# Nanobody variants against an alphaproteobacterial acylphosphatase

The target was an acylphosphatase from Alphaproteobacteria: MTHTLHLVIHGRVQGVGYRAWCADEAVSRGLSGFVRNRREGTVEAVISGPSEAVAAMLEACRSGPAHAHVERIEEALAEAPPAGTGFRVAATV

The starting nanobody, numbered sequentially along its chain, was: QVQLVESGGGSVQAGGSLRLSCAASGSTFSIYAMGWFRQAPGKEREGVAALVPSSGKTYYADSVKGRFTVSLDNAKNTVYLQMNSLKPEDTALYYCAALNDYSYNYLHEDWYDYWGQGTQVTVSA

Predicted structure:
């Protein structure tokens, strides 16, 4: 059973290693998708895979890397998984 | 907010040299890495060289190793790309870019948060 979540992560989340941490964590959990910075200061992620792995990844994202301070996460079910396989860092938008 | 301004582009004959400069301003204390990228007509933009100021580590694309050198002048917040033994294949629009965080691949453009407008380098046969 595959779930895909779209996340917008708010707080002190850029410049603290969030993208690198997120990519490592997602890969270690067998998830596909991407992570990127957004110019308004948030981190955007799409995580896709087995529903329990996606749920665990979301919980990990609430903490993030050691120097992050996550204030809130906006989450939504995505209509379709991202194209391709694997997890990547995407361009800042 | 970081602003990047490239300079030093121009036209040279094959075998010649050019030195590109990238002056950084704004929140420069947040810059973790500086990179040079290039885009030839009809091609994807590719990483050329990168430098991490805190460690002094440098990275180069295989196509430019031994010919190009990236360096930093900390006092001027300026990164340079010395391009020697230029070939027609080096003709491209060259971009300076800045990254405010740790990366696994400093030659991959998607990591970079800030970009200059580019400076043209043209190498004639």
């Amino acid at each position: 059973m595959t779930h895909t979540l779209h996340l917008v992560i708010h707080g002190r989340v850029q410049g603290v290693g969030y993208r690198a941490w997120c990519a490592d964590e997602a890969v270690s959990r067998g998830l596909s998708g991407f992570v990127r910075n957004r110019r308004e200061g948030t981190v955007e992620a799409v995580i896709s895979g087995p529903s329990e792995a996606v749920a665990a990844m979301l919980e990990a994202c609430r903490s993030g890397p050691a120097h992050a301070h996550v204030e809130r996460i906006e989450e939504a079910l995505a209509e379709a998984p991202p194209a391709g396989t694997g997890f990547r860092v995407a361009a800042t938008v | 907010q970081v602003q990047l301004v490239e300079s030093g582009g121009g036209s040279v004959q094959a075998g010649g040299s050019l030195r590109l400069s990238c002056a950084a301003s704004g929140s420069t204390f947040s810059i973790y890495a500086m990179g040079w990228f290039r885009q030839a007509p009809g091609k994807e933009r590719e990483g050329v060289a990168a430098l991490v100021p805190s460690s002094g580590k440098t990275y180069y694309a295989d196509s430019v190793k031994g010919r190009f050198t990236v360096s930093l002048d900390n006092a001027k917040n300026t990164v340079y790309l010395q391009m020697n033994s230029l070939k027609p294949e080096d003709t491209a629009l060259y971009y300076c870019a800045a990254l405010n965080d740790y990366s696994y691949n400093y030659l991959h453009e998607d990591w970079y948060d800030y970009w200059g407008q580019g400076t043209q380098v043209t190498v004639s046969a």

All structures and changes in binding described here were computed, not measured.

## Leu99Arg/Asp110Glu/Trp111Phe

This triple swap in CDR3 was computed to be strongly unfavorable against the starting design, the first incumbent. The variant could not be placed reliably on the target. Originally, Leu99 grazed the target's Arg19, Asp110 rested against its Ala90 and Ala91, and Trp111 contacted its Arg19, Ala20 and Val89, with a backbone hydrogen bond to Arg19. A positive charge near Arg19 or a smaller ring at 111 could have hurt, but no swap was isolated.

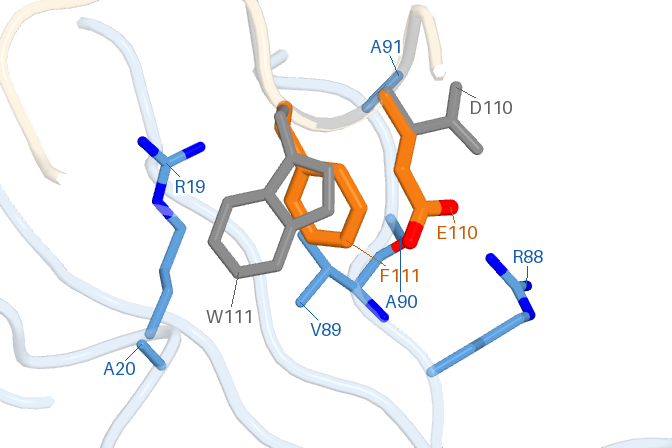
Trp111Phe and Asp110Glu laid onto the earlier pose near target Arg19, Ala20 and Val89 to Ala91, with old side chains gray, new ones orange and target residues blue. Only one of the repeated predictions is pictured each time, with dashes for its possible hydrogen bonds; the description keeps to bonds found in a majority of the models.

## Asp110Ile

Predicted affinity fell sharply with Asp110Ile, and no dependable binding mode emerged. A hydrophobic residue might seem a natural partner for the target's Ala90 and Ala91, which the aspartate had touched. However, isoleucine branches close to the backbone and its side chain cannot hydrogen bond, so either shape or lost polarity may have been the problem.

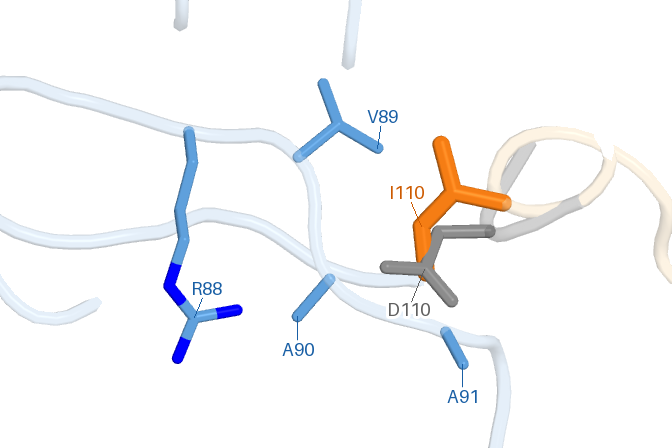
Asp110Ile beside target Arg88, Val89, Ala90 and Ala91.

## Ser103Ala

Computed binding went down with Ser103Ala. Neither side chain at this CDR3 position made lasting contact with the target, and the neighboring Tyr102 actually gained a contact with target Gly17. The contacts therefore did not explain the loss, though the serine hydroxyl may have helped shape the loop.

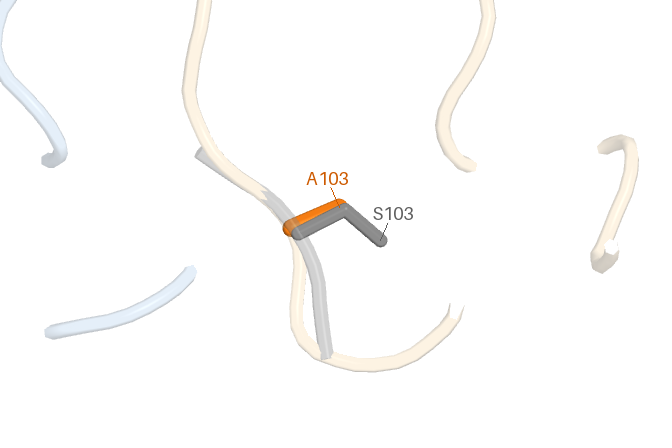
Ser103Ala, with no target residue near enough to draw.

## Leu99Asn

Leu99Asn was predicted to be highly deleterious. The leucine had only brushed the target's Arg19, yet with asparagine the complex became too uncertain to interpret. So light a contact hardly accounted for this. One possibility was that the leucine's hydrophobic bulk supported the base of CDR3.

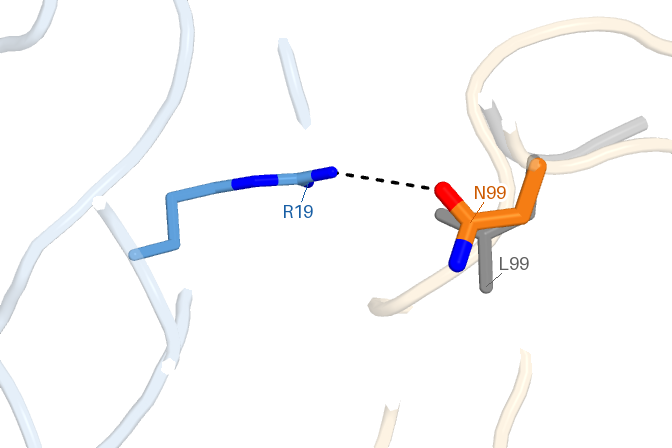
Leu99Asn next to target Arg19.

## Tyr112Lys

Swapping Tyr112 for lysine made predicted affinity fall steeply. The tyrosine had made only marginal contact with target Thr92, but the variant had no trustworthy docked position. The ring may have braced CDR3 between the binder's Trp111 and Asp113, a job that a flexible, charged lysine would do poorly.

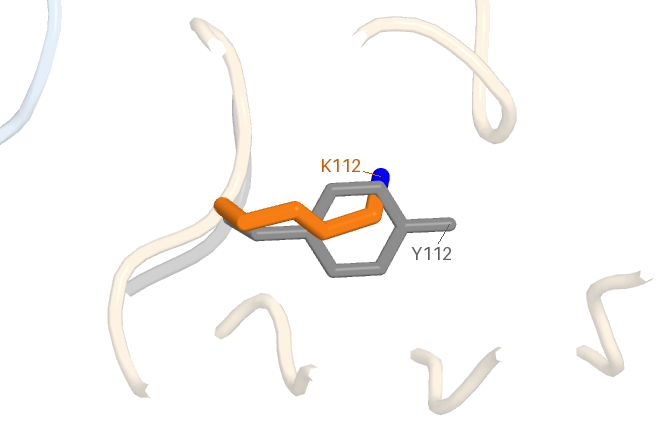
Tyr112Lys, with no target residue within drawing range.

## Asp101Thr/Asp110Phe/Trp111Phe

This combination was computed to be very unfavorable, and its placement on the target was unresolved. Asp101 had lain against target Gly15 and hydrogen bonded to the backbone of Gly17, which threonine might not reach. The other swaps altered the residues facing target Arg19, Ala20 and Val89 to Ala91. Trp111Phe had again appeared in a poor variant, but again with other swaps. The starting design remained the incumbent.

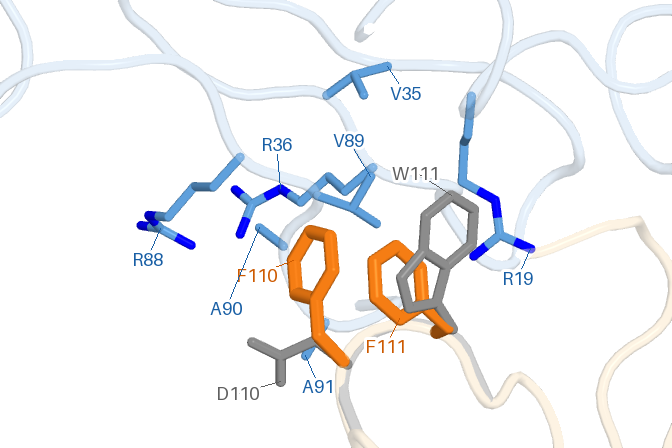
Trp111Phe and Asp110Phe superimposed on the earlier pose, near target Arg19, Val35, Arg36 and Arg88 to Ala91.

## Phe29Ser/Ser55Asn/Asp110Asn

Computed binding went up with these swaps, and this variant became the incumbent. Positions 29 in CDR1 and 55 in CDR2 had no persistent target contact before or after. Asn110 kept the aspartate's contacts with target Ala90 and Ala91, and it also touched Val89 and hydrogen bonded to its backbone. Unlike a carboxylate, an amide can donate a hydrogen bond to a backbone carbonyl. That made Asn110 a plausible source of the gain, although this variant alone could not establish it.

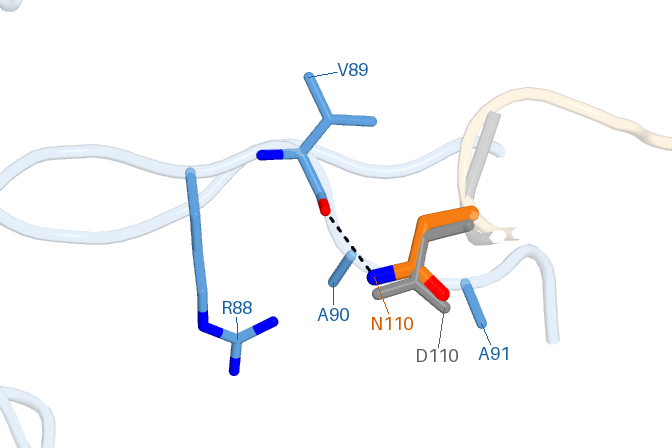
Asp110Asn alongside target Arg88 through Ala91.

## Tyr102Asp

Against the new incumbent, Tyr102Asp was predicted to be severely deleterious. The tyrosine had sat against Ala20 in the target's helix, whereas aspartate scarcely reached it. Trading a broad ring for a short, charged group probably removed useful cover from this small nonpolar surface.

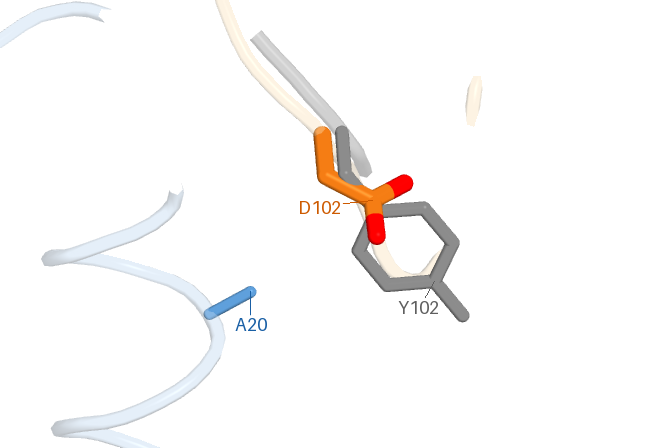
Tyr102Asp next to target Ala20.

## Asn110Met

Predicted affinity fell with Asn110Met. Methionine still touched target Ala90 and Ala91, but both the contact with Val89 and the hydrogen bond to its backbone disappeared. The binder's Asp101 picked up a contact with target Gly17, which evidently did not compensate. Extra hydrophobic surface seemed a poor substitute for the amide.

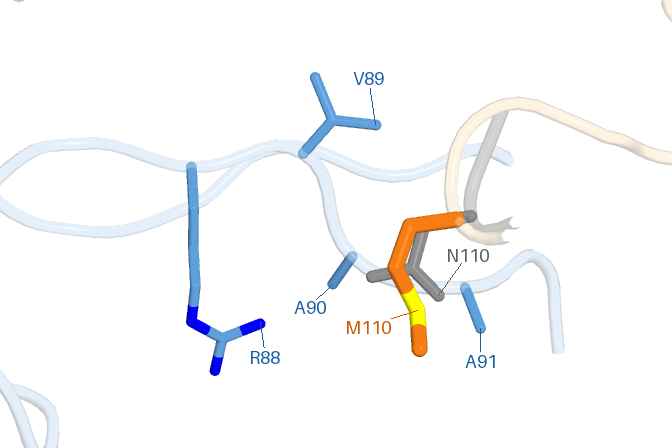
Asn110Met facing target Arg88, Val89, Ala90 and Ala91.

## Asp101Gln/Tyr104Phe/Asn110Arg

Computed binding dropped a long way for this variant, which yielded no credible complex. In the incumbent, Tyr104 lay against target Ala20 and Asp24 and hydrogen bonded to the Ala20 backbone, using a hydroxyl that phenylalanine lacks. The other swaps removed the negative charge beside target Gly15 and Gly17 and put a long cation beside target Val89. Any of these could have contributed.

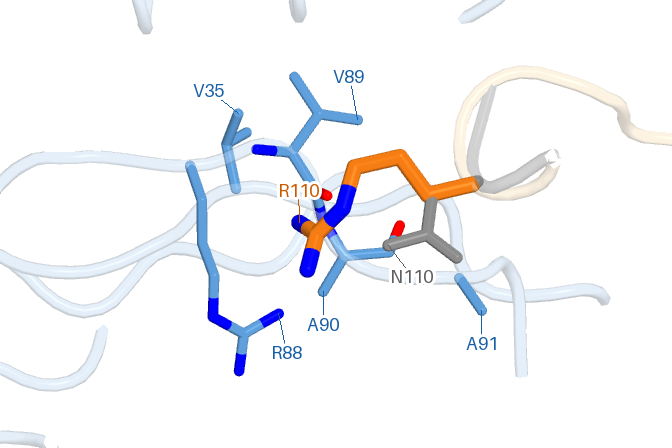
Asn110Arg overlaid on the earlier pose, near target Val35 and Arg88 to Ala91.

## Asn110Asp

Restoring aspartate at 110 was computed to be unfavorable. As with methionine, the contacts with target Ala90 and Ala91 survived, those with Val89 were lost, and binder Asp101 gained a contact with target Gly17. Because Ser29 and Asn55 stayed in place, this variant isolated the predicted benefit of Asn110. The two side chains are nearly the same shape, which pointed to the amide's hydrogen bond or its lack of charge.

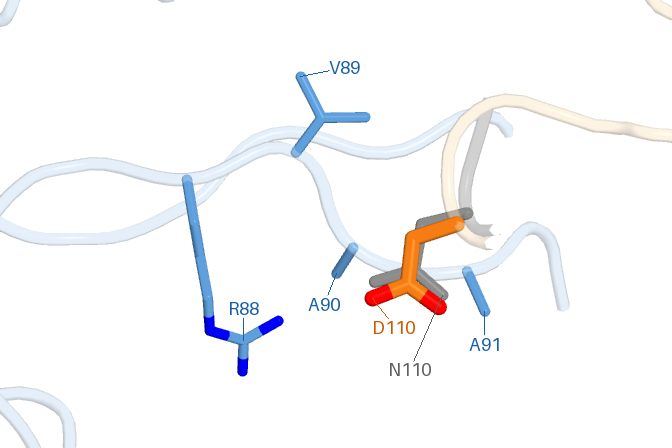
Asn110Asp near target Arg88 through Ala91.

## Asp101Val

Asp101Val sent predicted affinity far down and left the binding geometry undetermined. The aspartate had touched target Gly15 and hydrogen bonded to the Gly17 backbone. Glycine-rich loops often expose backbone NH groups that suit an anion, and valine's side chain would offer them nothing to bond with.

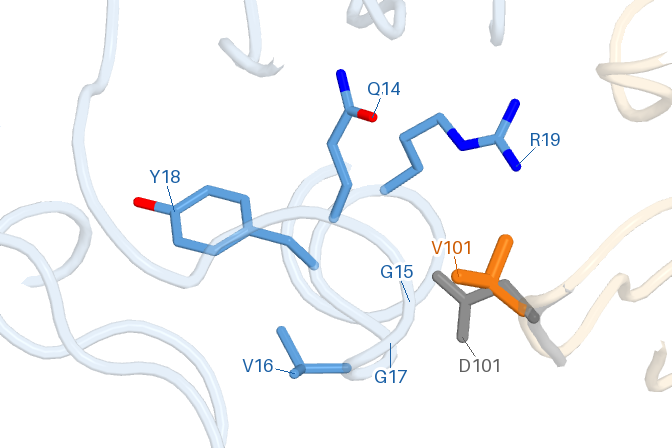
Asp101Val laid onto the earlier pose, beside target Gln14 through Arg19.

## Asp101Glu/Tyr102Asn/Asn110Asp

Together, these swaps were predicted to be deleterious, and none was kept. Glu101 went beyond the aspartate's hydrogen bond to target Gly17, bonding to the backbone of Gly15, Val16 and Gly17 and forming a salt bridge with Arg19. Meanwhile, Asn102 retained only a faint contact with target Ala20, and Asp110 lost the bond to target Val89. Asn110Asp had already been unfavorable alone, so the net result said little about the value of Glu101.

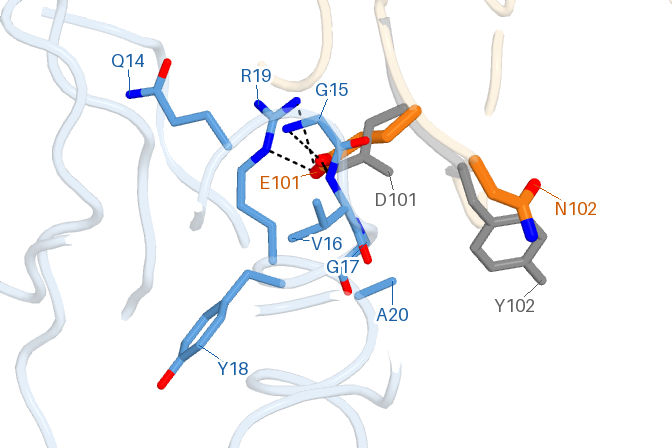
Asp101Glu and Tyr102Asn along target Gln14 through Ala20.

## Asp101Asn/Asn110Ser/Asp113Tyr

This set was computed to be markedly unfavorable, with no convincing arrangement of the two proteins. Asp113 had formed a salt bridge with target Arg19 and hydrogen bonds to Asn37, Thr92 and, through the backbone, Arg39. A bulky, neutral tyrosine could not supply that salt bridge. The variant also neutralized position 101 and shortened 110, so the cause could not be narrowed to one swap.

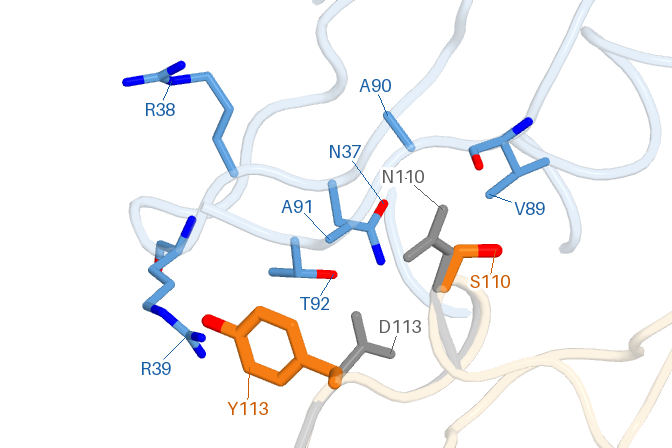
Asn110Ser and Asp113Tyr placed on the earlier pose, near target Asn37 to Arg39 and Val89 to Thr92.

## Tyr104His

Predicted affinity rose with Tyr104His, which was carried forward in the new incumbent. Histidine preserved the contacts with target Ala20 and Asp24, but it hydrogen bonded to Asp24 where the tyrosine had bonded to the Ala20 backbone. Tyrosine had also bonded to Asp24 in the starting design, so that partner alone was not the whole explanation. The shorter ring may have presented its NH to the carboxylate at a better distance or angle.

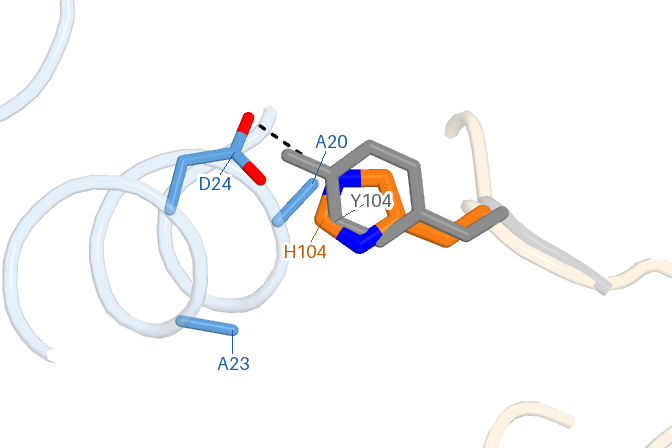
Tyr104His beside target Ala20, Ala23 and Asp24.

## Leu99Ile/Tyr102Thr/Asp113Glu

Computed binding went down relative to the His104 incumbent. Ile99 skimmed target Arg19 much as leucine had, while Thr102 only grazed target Gly17 and Ala20. Glu113 kept the salt bridge with target Arg19 and the bonds to Asn37 and Thr92, and it leaned on Thr92, but the backbone bond to Arg39 was lost. Reduced cover of Ala20 fit the earlier swaps at 102, though the individual effects were not separated.

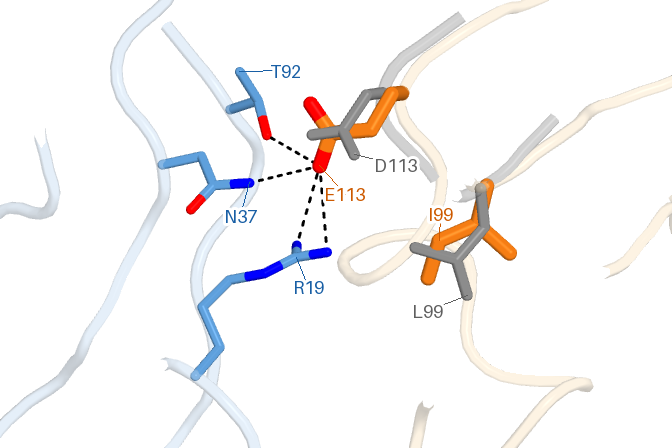
Asp113Glu and Leu99Ile near target Arg19, Asn37 and Thr92.

## His104Phe

His104Phe was predicted to be deleterious. Phenylalanine still lay against target Ala20 and Asp24, but it could not hydrogen bond to Asp24. A ring alone apparently fell short here, which supported a role for histidine's polar NH beside the target's carboxylate.

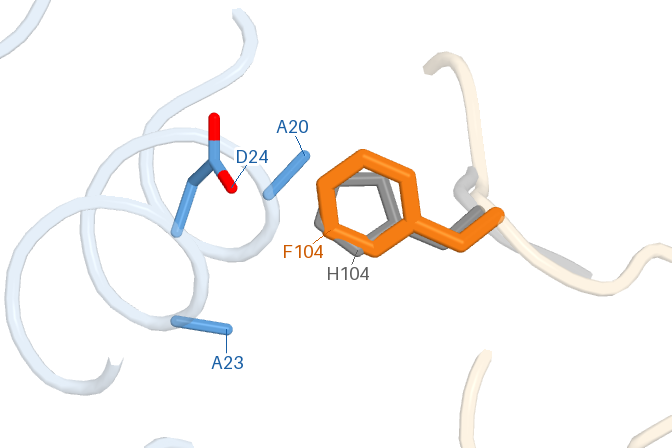
His104Phe beside target Ala20, Ala23 and Asp24.

## Asp101Glu

On its own, Asp101Glu was computed to be favorable, and it was kept. Where aspartate had touched target Gly15 and bonded to Gly17, glutamate touched both glycines, hydrogen bonded to the backbone of Gly15, Val16 and Gly17, and formed a salt bridge with Arg19. The extra methylene presumably let the carboxylate settle into the loop. The same contacts had appeared alongside Tyr102Asn/Asn110Asp, suggesting that those swaps had masked the benefit.

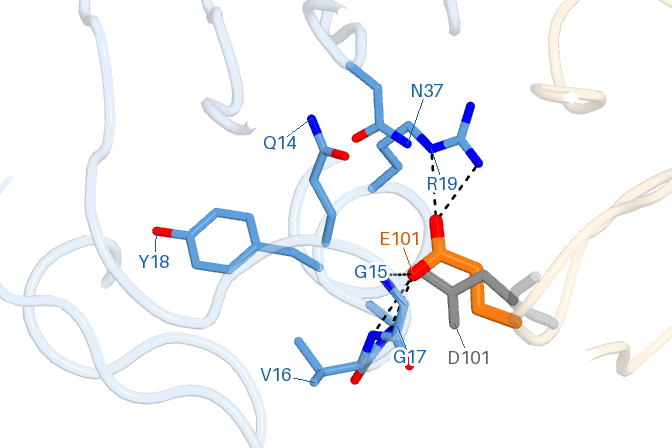
Asp101Glu with target Gln14 through Arg19 and Asn37.

## The resulting design and what the target favors

The best design overall carried Phe29Ser/Ser55Asn/Asp101Glu/Tyr104His/Asp110Asn. Its predicted binding was far better than that of the starting nanobody, and its interface was modelled with confidence.

Its sequence was: QVQLVESGGGSVQAGGSLRLSCAASGSTSSIYAMGWFRQAPGKEREGVAALVPSNGKTYYADSVKGRFTVSLDNAKNTVYLQMNSLKPEDTALYYCAALNEYSHNYLHENWYDYWGQGTQVTVSA

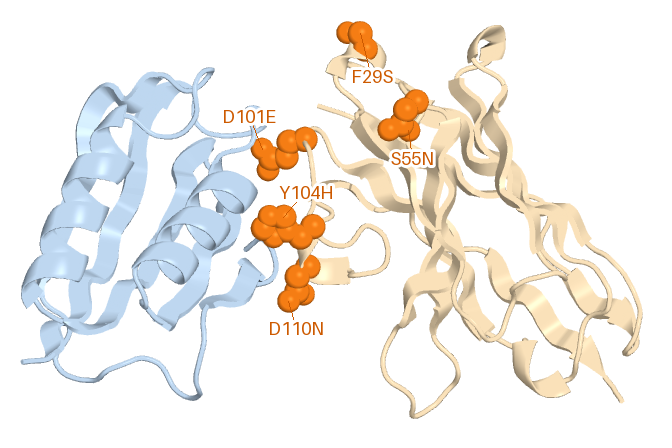
The whole final complex, with the target pale blue, the binder pale orange and side chains that differ from the start as orange spheres.

The predictions favored an interface carried by CDR3, with acidic side chains around the target's Arg19. Binder position 101 did best with glutamate, long enough to reach both that arginine and the backbone of target Gly15 to Gly17. Asp113 also paired with Arg19 and hydrogen bonded to target Asn37 and Thr92, although it was never changed alone.

Along the target's helix, the predictions favored Tyr102 covering Ala20 and a polar ring, His104, bonding to Asp24. At binder position 110 they favored a small neutral amide, asparagine, that could bond to the backbone of target Val89. Trp111 spanned target Arg19, Ala20 and Val89 and looked worth keeping, though it too was replaced only in combinations. The binder's Ser29 and Asn55 were carried along without separate evidence of benefit.

The predictions argued against removing the carboxylate at 101, putting small polar residues at 102, using a purely nonpolar ring at 104, or placing hydrophobic or charged residues at 110. They also favored leaving the binder's Leu99, Ser103 and Tyr112 alone: these made little or no contact with the target, yet a single swap at each lowered computed binding.